# Shaping a minibinder against a RelE/ParE family toxin

The starting design is an 83-residue minibinder that lays its β-strands against a type II toxin-antitoxin system RelE/ParE family toxin from Streptosporangiaceae. All structures and binding effects described here are computed, not measured.

Target sequence: MYSIVEPDPVAQEQIAALPDDALRYLAGVLDLIELEPWAGGPQSPSKPDGNMRVMPFGERGLVTYFALEPQREVYIVRVQWI

Starting binder: MSEEMKKAVERVFEYALELVKKYAKDDPYTLSISDIFSDDNEILININLIIYRGGKKIRVYDAVYITDDAEIEIVLSSVKELN

Co-folded model of the target and the binder:
């Protein structure tokens, strides 16, 4: 199980700007990320095993995060609601 | 870290100086470049440029991802007036 550390400062601002239903979907996907960070797709297709991962949430959300090994931590890089 | 990745990091530093030229002009600024993560396979760098203009702060912020094939991807880019 991984621990989510303090997110990137800009990611924190992106989260704060989300509507309430997007925040509920995000909370769910963050739980999944803590359990299985490698379930997300790679940020770079040429690096399928790379530590930077992307996971959708809700109908419009993407969260980009970095798995910090060996610490078993997750750094949230970017949160988008399109 | 490979020589190609070192060259990629150097290009990121050059890019950060271009941000200074583009946004700060003659205004006072601070520039911070930090690695969030760095090993032989992947690097994640923050560029944090704070410009002091008319009693306000403007933040120019990039997160830059470098992989072991020396590809450079700007995964986050933000310009924001603080306070």
């Amino acid at each position: 199980m991984y621990s989510i550390v303090e997110p990137d400062p800009v990611a924190q601002e992106q989260i704060a700007a989300l509507p309430d239903d997007a925040l509920r979907y995000l909370a769910g996907v963050l739980d999944l990320i803590e359990l299985e960070p490698w379930a997300g797709g790679p940020q770079s297709p040429s690096k399928p095993d790379g530590n930077m991962r992307v996971m959708p949430f809700g109908e419009r959300g993407l969260v980009t995060y970095f798995a910090l090994e060996p610490q078993r931590e997750v750094y949230i890089v970017r949160v988008q609601w399109i | 870290m490979s020589e190609e990745m070192k060259k990629a990091v150097e290009r990121v530093f050059e890019y950060a100086l271009e941000l200074v030229k583009k946004y700060a002009k003659d205004d006072p600024y601070t520039l911070s470049i930090s690695d969030i993560f760095s090993d032989d396979n992947e690097i994640l760098i923050n560029i944090n440029l704070i410009i002091y203009r008319g009693g306000k702060k403007i933040r120019v912020y990039d997160a830059v991802y470098i992989t072991d094939d020396a590809e450079i991807e700007i995964v986050l880019s933000s310009v924001k007036e603080l306070n």

Binder residues I36, F37, L44 and Y65 cover a hydrophobic patch made of the target's M52, F66, L68 and Y75. On the binder's fourth strand, V75 makes a backbone hydrogen bond to target R78. Polar contacts flank this core: binder D68 pairs with K47 in a target loop, R59 and K80 pair with E13 on a target helix, and Y61 hydrogen-bonds to target D8.

Every substitution is in the binder and is made on the baseline, meaning the best design so far.

## 1. I36V and L44F

Together, I36V and L44F are predicted to be strongly deleterious. In the baseline, both residues touch target Y75, and L44 also meets M52 and F66. Valine shortens one side chain while phenylalanine enlarges the other, which may spoil the fit, but the variant cannot be placed reliably and neither substitution can be singled out.

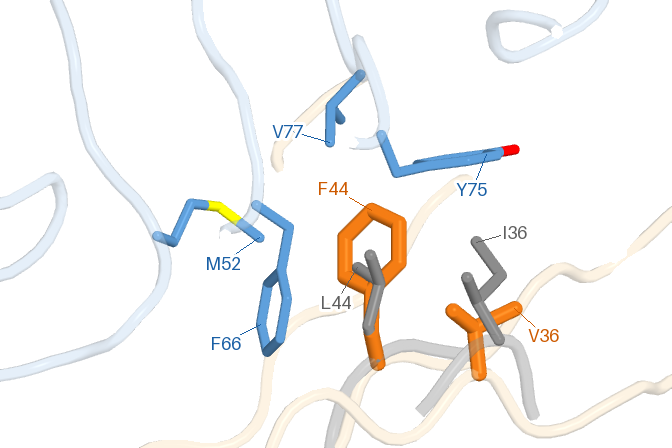
L44F and I36V laid onto the baseline pose near target M52, F66, Y75 and V77, with old side chains gray, new ones orange and target residues blue. Dashes in these pictures mark polar contacts in a single prediction; the text follows the consensus of the predictions, so the two can differ.

## 2. F37Y, T67W, D68E and E73S

The design carrying F37Y, T67W, D68E and E73S is expected to be a much weaker binder. It alters F37's contact with target F66 and L68, the hold of T67 and D68 on target K47, and E73's hydrogen bond to target Q43. Without a dependable pose, any of these could be responsible.

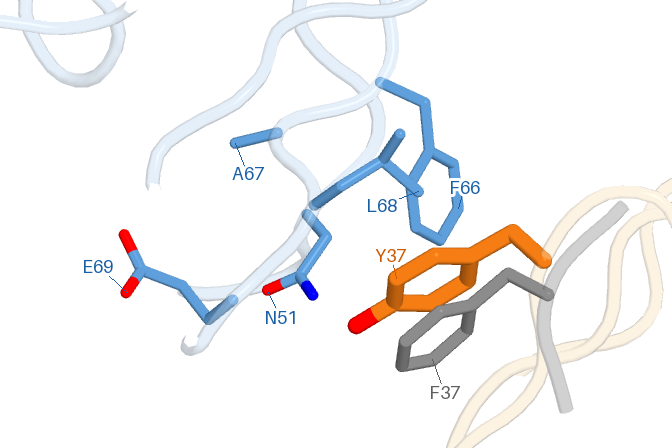
F37Y superimposed on the baseline pose, beside target N51, F66 and L68.

## 3. K25G, Y65W, V75I and S78H

Combining K25G, Y65W, V75I and S78H is predicted to weaken binding. Binder K25 has no persistent target contact, whereas Y65 lies against target M52 and F66, V75 against Q43 and M52, and S78 against V10. Enlarging these interface residues may crowd the surface, though their new contacts are uncertain.

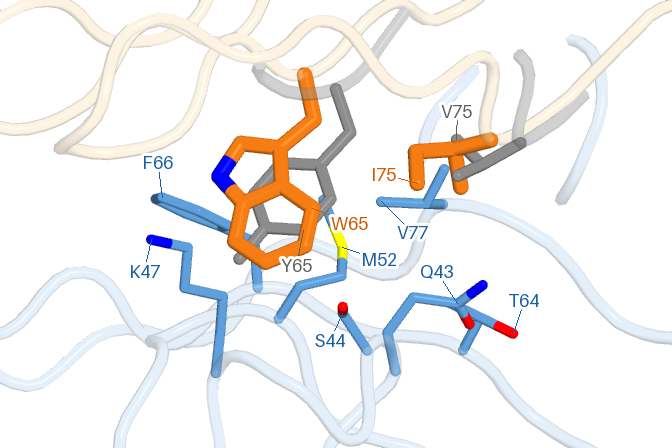
Y65W and V75I among target residues including Q43, M52, F66 and V77.

## 4. D68Y

On its own, D68Y is expected to reduce affinity sharply. The aspartate sits in a binder loop and forms a salt bridge with target K47, which a neutral tyrosine cannot replace. No trustworthy pose emerges, but the result suggests that the charge matters, or that the ring is too bulky here.

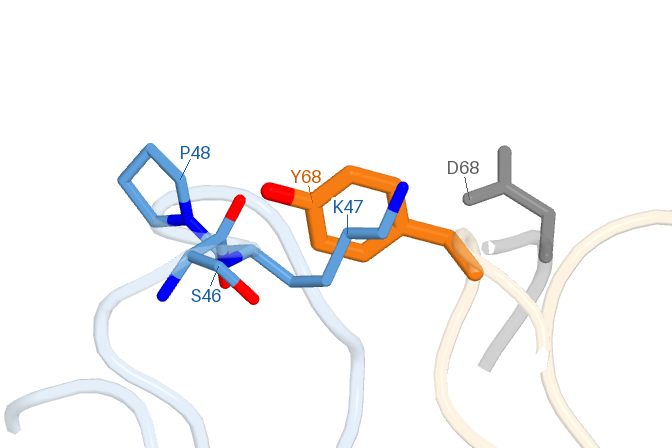
D68Y overlaid on the baseline pose, with target S46, K47 and P48.

## 5. Y61D

With Y61D, the design is less likely to bind, by the model. The third-strand tyrosine hydrogen-bonds to target D8 and rests against D8 and V10. The aspartate's placement is unresolved, but a carboxylate near target D8 would plausibly be repelled.

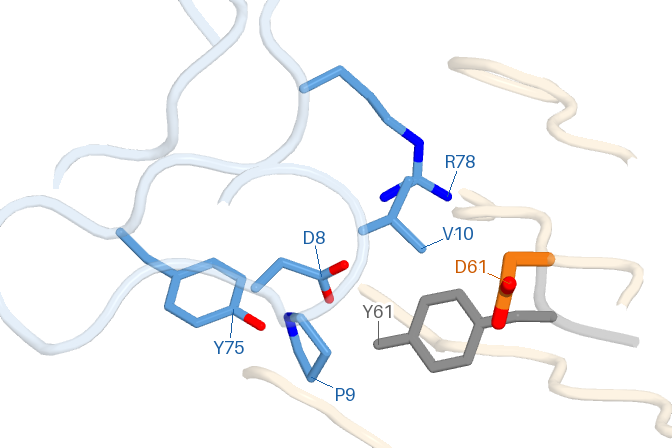
Y61D with target D8, P9, V10, Y75 and R78.

## 6. V75F

V75F is predicted to be deleterious. The valine fits against target Q43 and M52 while its backbone bonds to R78. A phenyl ring may be too large for that close approach, although the model offers no firm arrangement to confirm it.

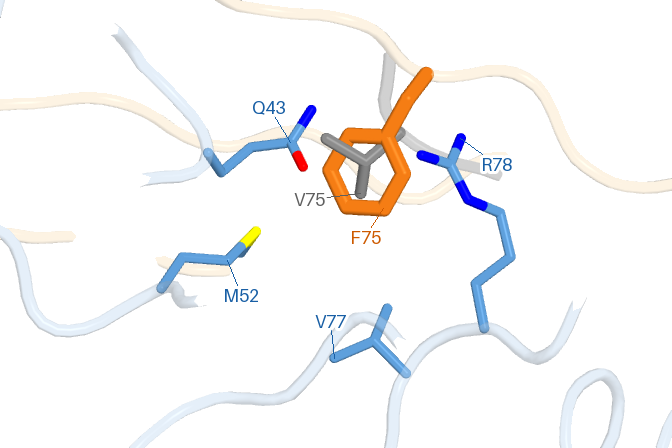
V75F beside target Q43, M52, V77 and R78.

## 7. E42H, Y61M, D69N and K80E

E42H, Y61M, D69N and K80E together are predicted to weaken binding greatly. In the baseline, E42 bonds to the backbone of target N51, Y61 bonds to target D8, D69 touches target K47, and K80 pairs with target E13. The charge reversal facing E13 is a natural suspect, but it is not isolated and the pose is unreliable.

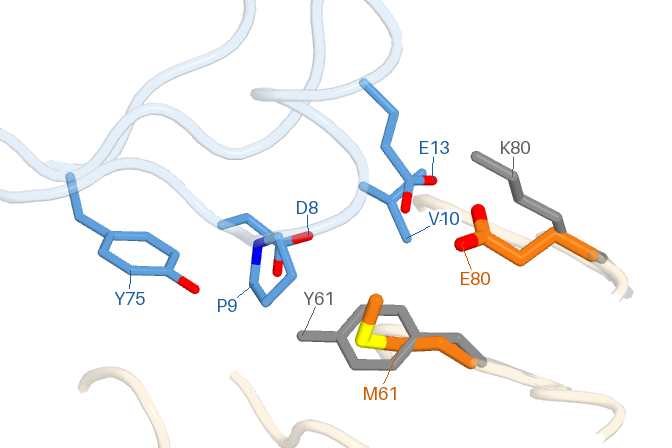
Y61M and K80E laid onto the baseline pose, near target D8, V10 and E13.

## 8. K80N

The single substitution K80N is expected to reduce affinity. The lysine lies along target E13 and forms a salt bridge with it. Asparagine is shorter and uncharged, so losing that pairing is the likely cost, though the variant's contacts cannot be assigned. The starting design remains the baseline.

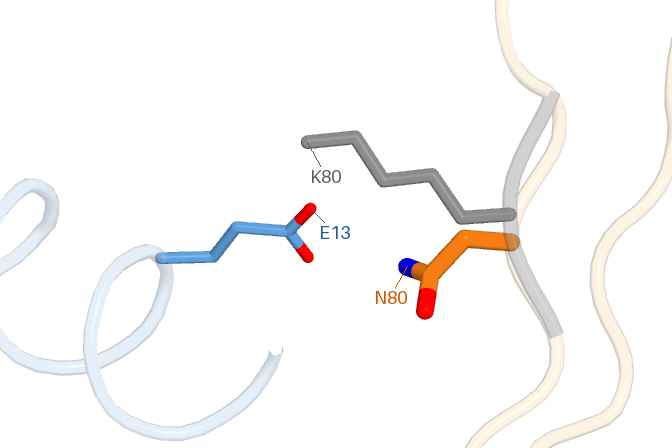
K80N and target E13.

## 9. N48H

N48H is predicted to be beneficial, and this design becomes the baseline. Neither side chain at this second-strand position holds a steady contact with the target. Elsewhere, binder E42 gains contact with target K47, while binder D69 trades its K47 contact for a hydrogen bond to target S46. These indirect shifts do not clearly explain the gain.

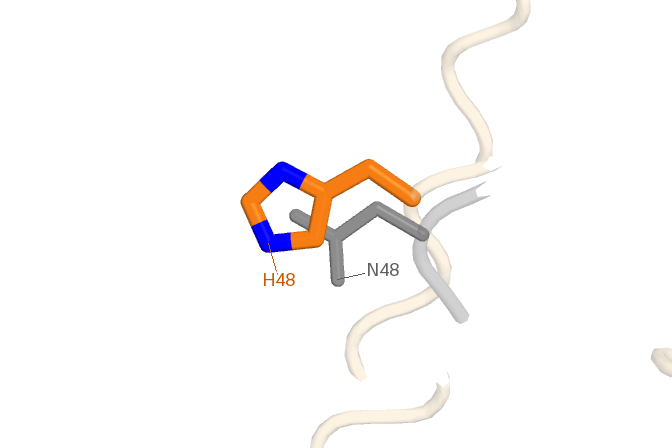
N48H, with no target residue near enough to draw.

## 10. N46Y and Y61S

Pairing N46Y with Y61S is expected to enhance affinity greatly, and both are carried forward. Beforehand, binder N46 and Y61 both hydrogen-bond to target Y75, and Y61 also engages D8 and V10. Afterwards, Y46 lies against target D8 and S61 only grazes V10. Across the interface, binder I36 takes over from F37 against target F66 and L68, binder S38 gains a hydrogen bond to target N51, and binder E42 leaves target K47.

In effect, a tyrosine moves from the third strand to the second. The small serine may make room for it, but the two contributions cannot be separated.

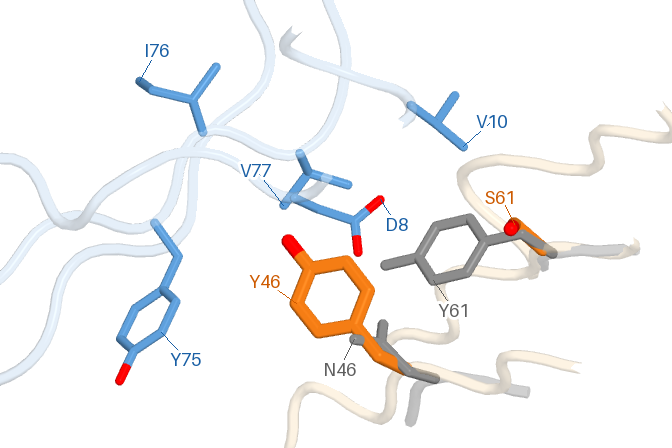
N46Y and Y61S with target D8, V10, Y75, I76 and V77.

## 11. D39S and V75M

The design with D39S and V75M is expected to be a weaker binder than the new baseline. Binder residue 39 leaves target P70 to touch F66 and L68 and to hydrogen-bond with N51 and the E69 backbone. Binder M75 keeps the backbone bond to target R78 but meets Q43 and M52 instead of V77. Meanwhile, binder L44 loses target Y75 and binder L76 loses target R78, losses that may outweigh the new contacts.

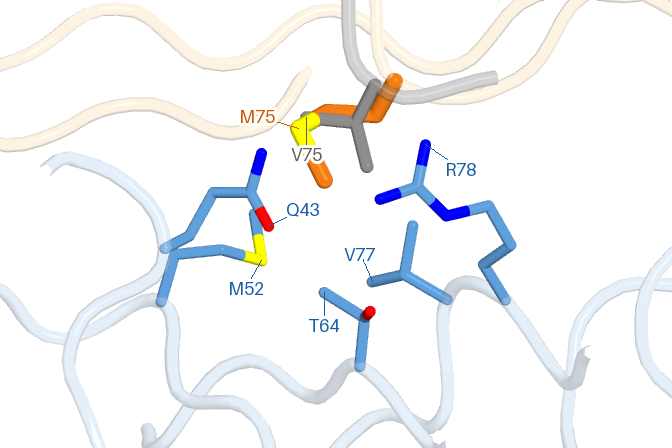
V75M near target Q43, M52, T64, V77 and R78.

## 12. V75W

V75W is predicted to weaken binding. Where valine touches target V77, tryptophan spreads over M52, V77 and R78. However, the backbone hydrogen bond to R78 disappears, and binder L76 comes away from target V10. The bulky indole probably props the fourth strand off the target.

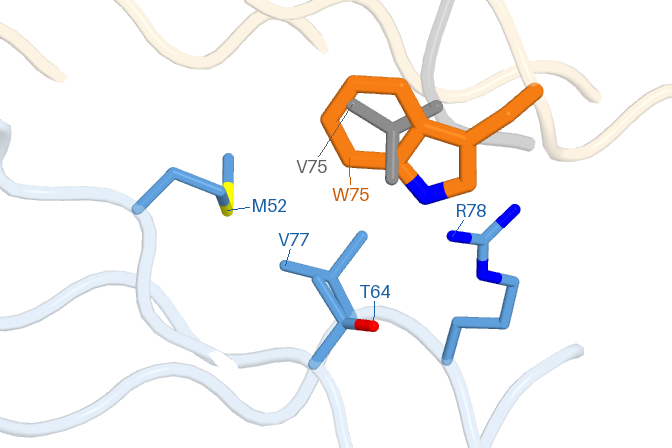
V75W alongside target M52, T64, V77 and R78.

## 13. D35L, D40S, V75I and S78N

D35L, D40S, V75I and S78N are together predicted to strengthen binding, and all four enter the baseline. Binder I75 retains the contact with target V77 and the backbone bond to R78, and adds packing against Q43 and R78. The others change little: residue 35 still has no lasting contact, 40 still brushes target N51, and 78 still rests on target V10. Isoleucine makes the most visible difference, but removing two negative charges could also contribute.

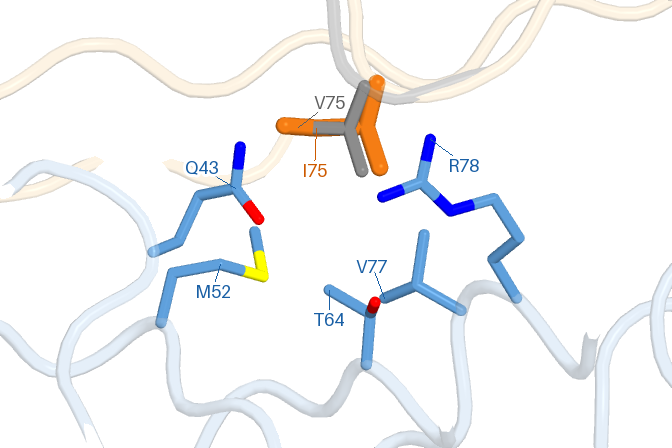
V75I with target Q43, M52, T64, V77 and R78.

## 14. I75V and N78D

The combination of I75V and N78D is predicted to be neutral, so the baseline stands. Valine gives up the packing against target Q43 and R78 but keeps the backbone bond. Binder D78 stays on target V10, despite bringing a like charge close to E13. Unless the two effects cancel, isoleucine's extra contacts seem to add little, which cautions against crediting them for the previous gain.

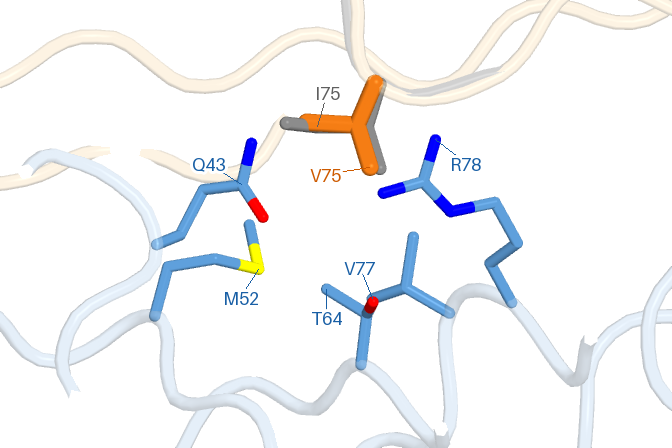
I75V beside target Q43, M52, V77 and R78.

## 15. F37M

F37M is expected to leave affinity about the same and is not retained. By this stage, binder F37 only skims target L68, and methionine does likewise. With binder I36 covering that patch, position 37 appears to have become peripheral.

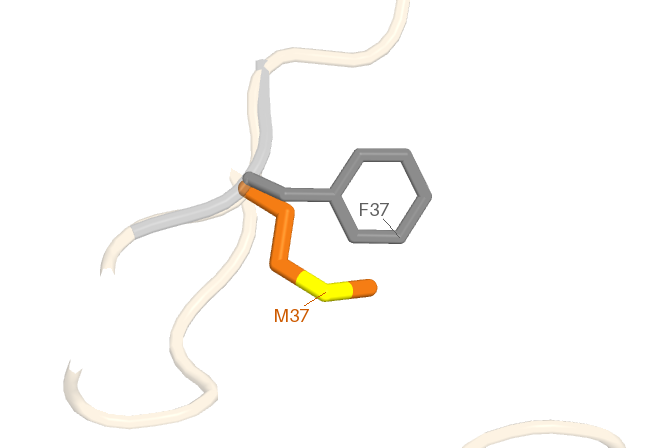
F37M, with no target residue within drawing distance.

## 16. A63S and Y65I

With A63S and Y65I, the design is less likely to bind, by the model. Binder residue 63 makes only glancing contact with target V77 either way. I65 still meets target M52 and F66 but lacks tyrosine's reach to Q43. Binder S38 also loses its hold on target N51, where binder S40 now hydrogen-bonds, and binder E73 loses its bond to target S44. The aromatic ring may help seat this region, though A63S could share the blame.

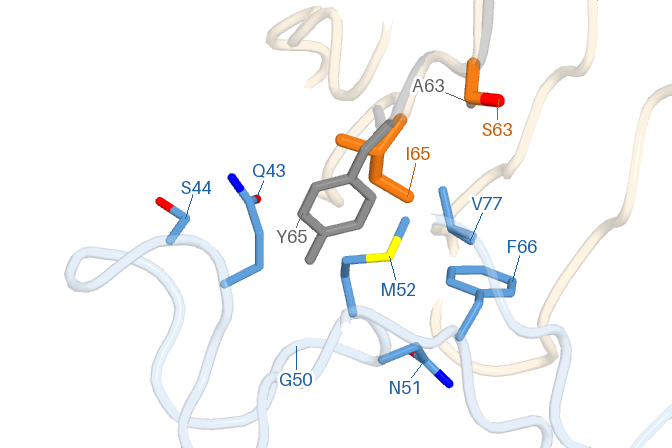
Y65I and A63S among target Q43, S44, N51, M52, F66 and V77.

## 17. I75Q

I75Q is predicted to be deleterious. Glutamine preserves the backbone bond to target R78 and the contacts with Q43 and V77, but exchanges packing against R78 for M52. Target Q43 also loses its contact with binder Y65 and its hydrogen bond to binder E73. A flexible, polar side chain seems to suit this largely hydrophobic site poorly and to unsettle its neighbors.

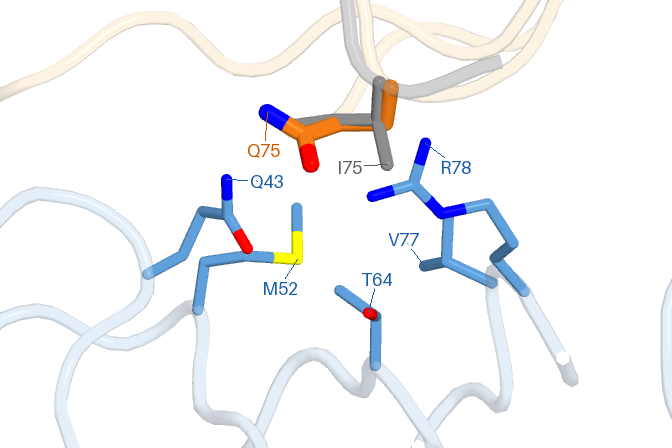
I75Q near target Q43, M52, T64, V77 and R78.

## The final design and what the target favors

The best design overall is design 13, which carries D35L, D40S, N46Y, N48H, Y61S, V75I and S78N. It is expected to be a much stronger binder than the start, and its interface is modelled with confidence. In this complex, binder H48 hydrogen-bonds to target D8, a contact that was not steady when the histidine was introduced.

Final binder: MSEEMKKAVERVFEYALELVKKYAKDDPYTLSISLIFSDSNEILIYIHLIIYRGGKKIRVSDAVYITDDAEIEIILSNVKELN

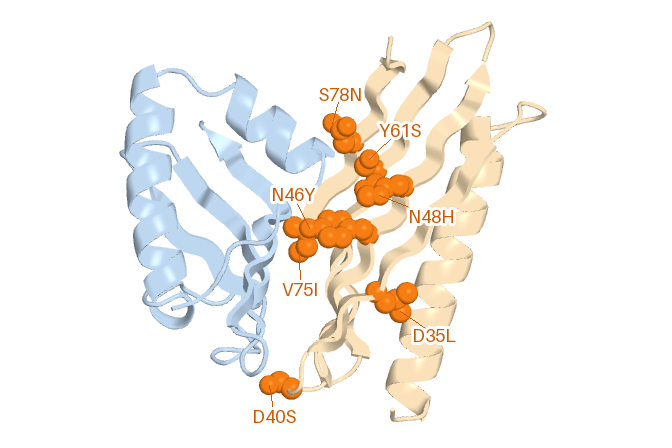
The whole final complex, with the target pale blue, the binder pale orange and side chains that differ from the start as orange spheres.

The predictions favor a hydrophobic center, with binder I36, L44 and an aromatic Y65 covering target M52, F66, L68, Y75 and V77. Binder position 75 does best with a compact, β-branched valine or isoleucine and an intact backbone bond to target R78. Near target D8, the favored arrangement is binder Y46 paired with a small S61, alongside H48.

Around the rim, the predictions favor complementary charge: an aspartate at binder 68, supported by D69, for target K47, and basic binder residues R59 and K80 for target E13. Binder S38 and E42 supply hydrogen bonds to target N51, as binder E73 does to target Q43 and S44.

The changes to avoid, by the model, are large aromatic or long flexible side chains at binder 75, an aspartate at 61 facing target D8, and loss of the charges at binder 68 or 80. Touching more of the target does not by itself improve predicted binding, especially when it costs the backbone hydrogen bond or displaces a neighbor's contacts.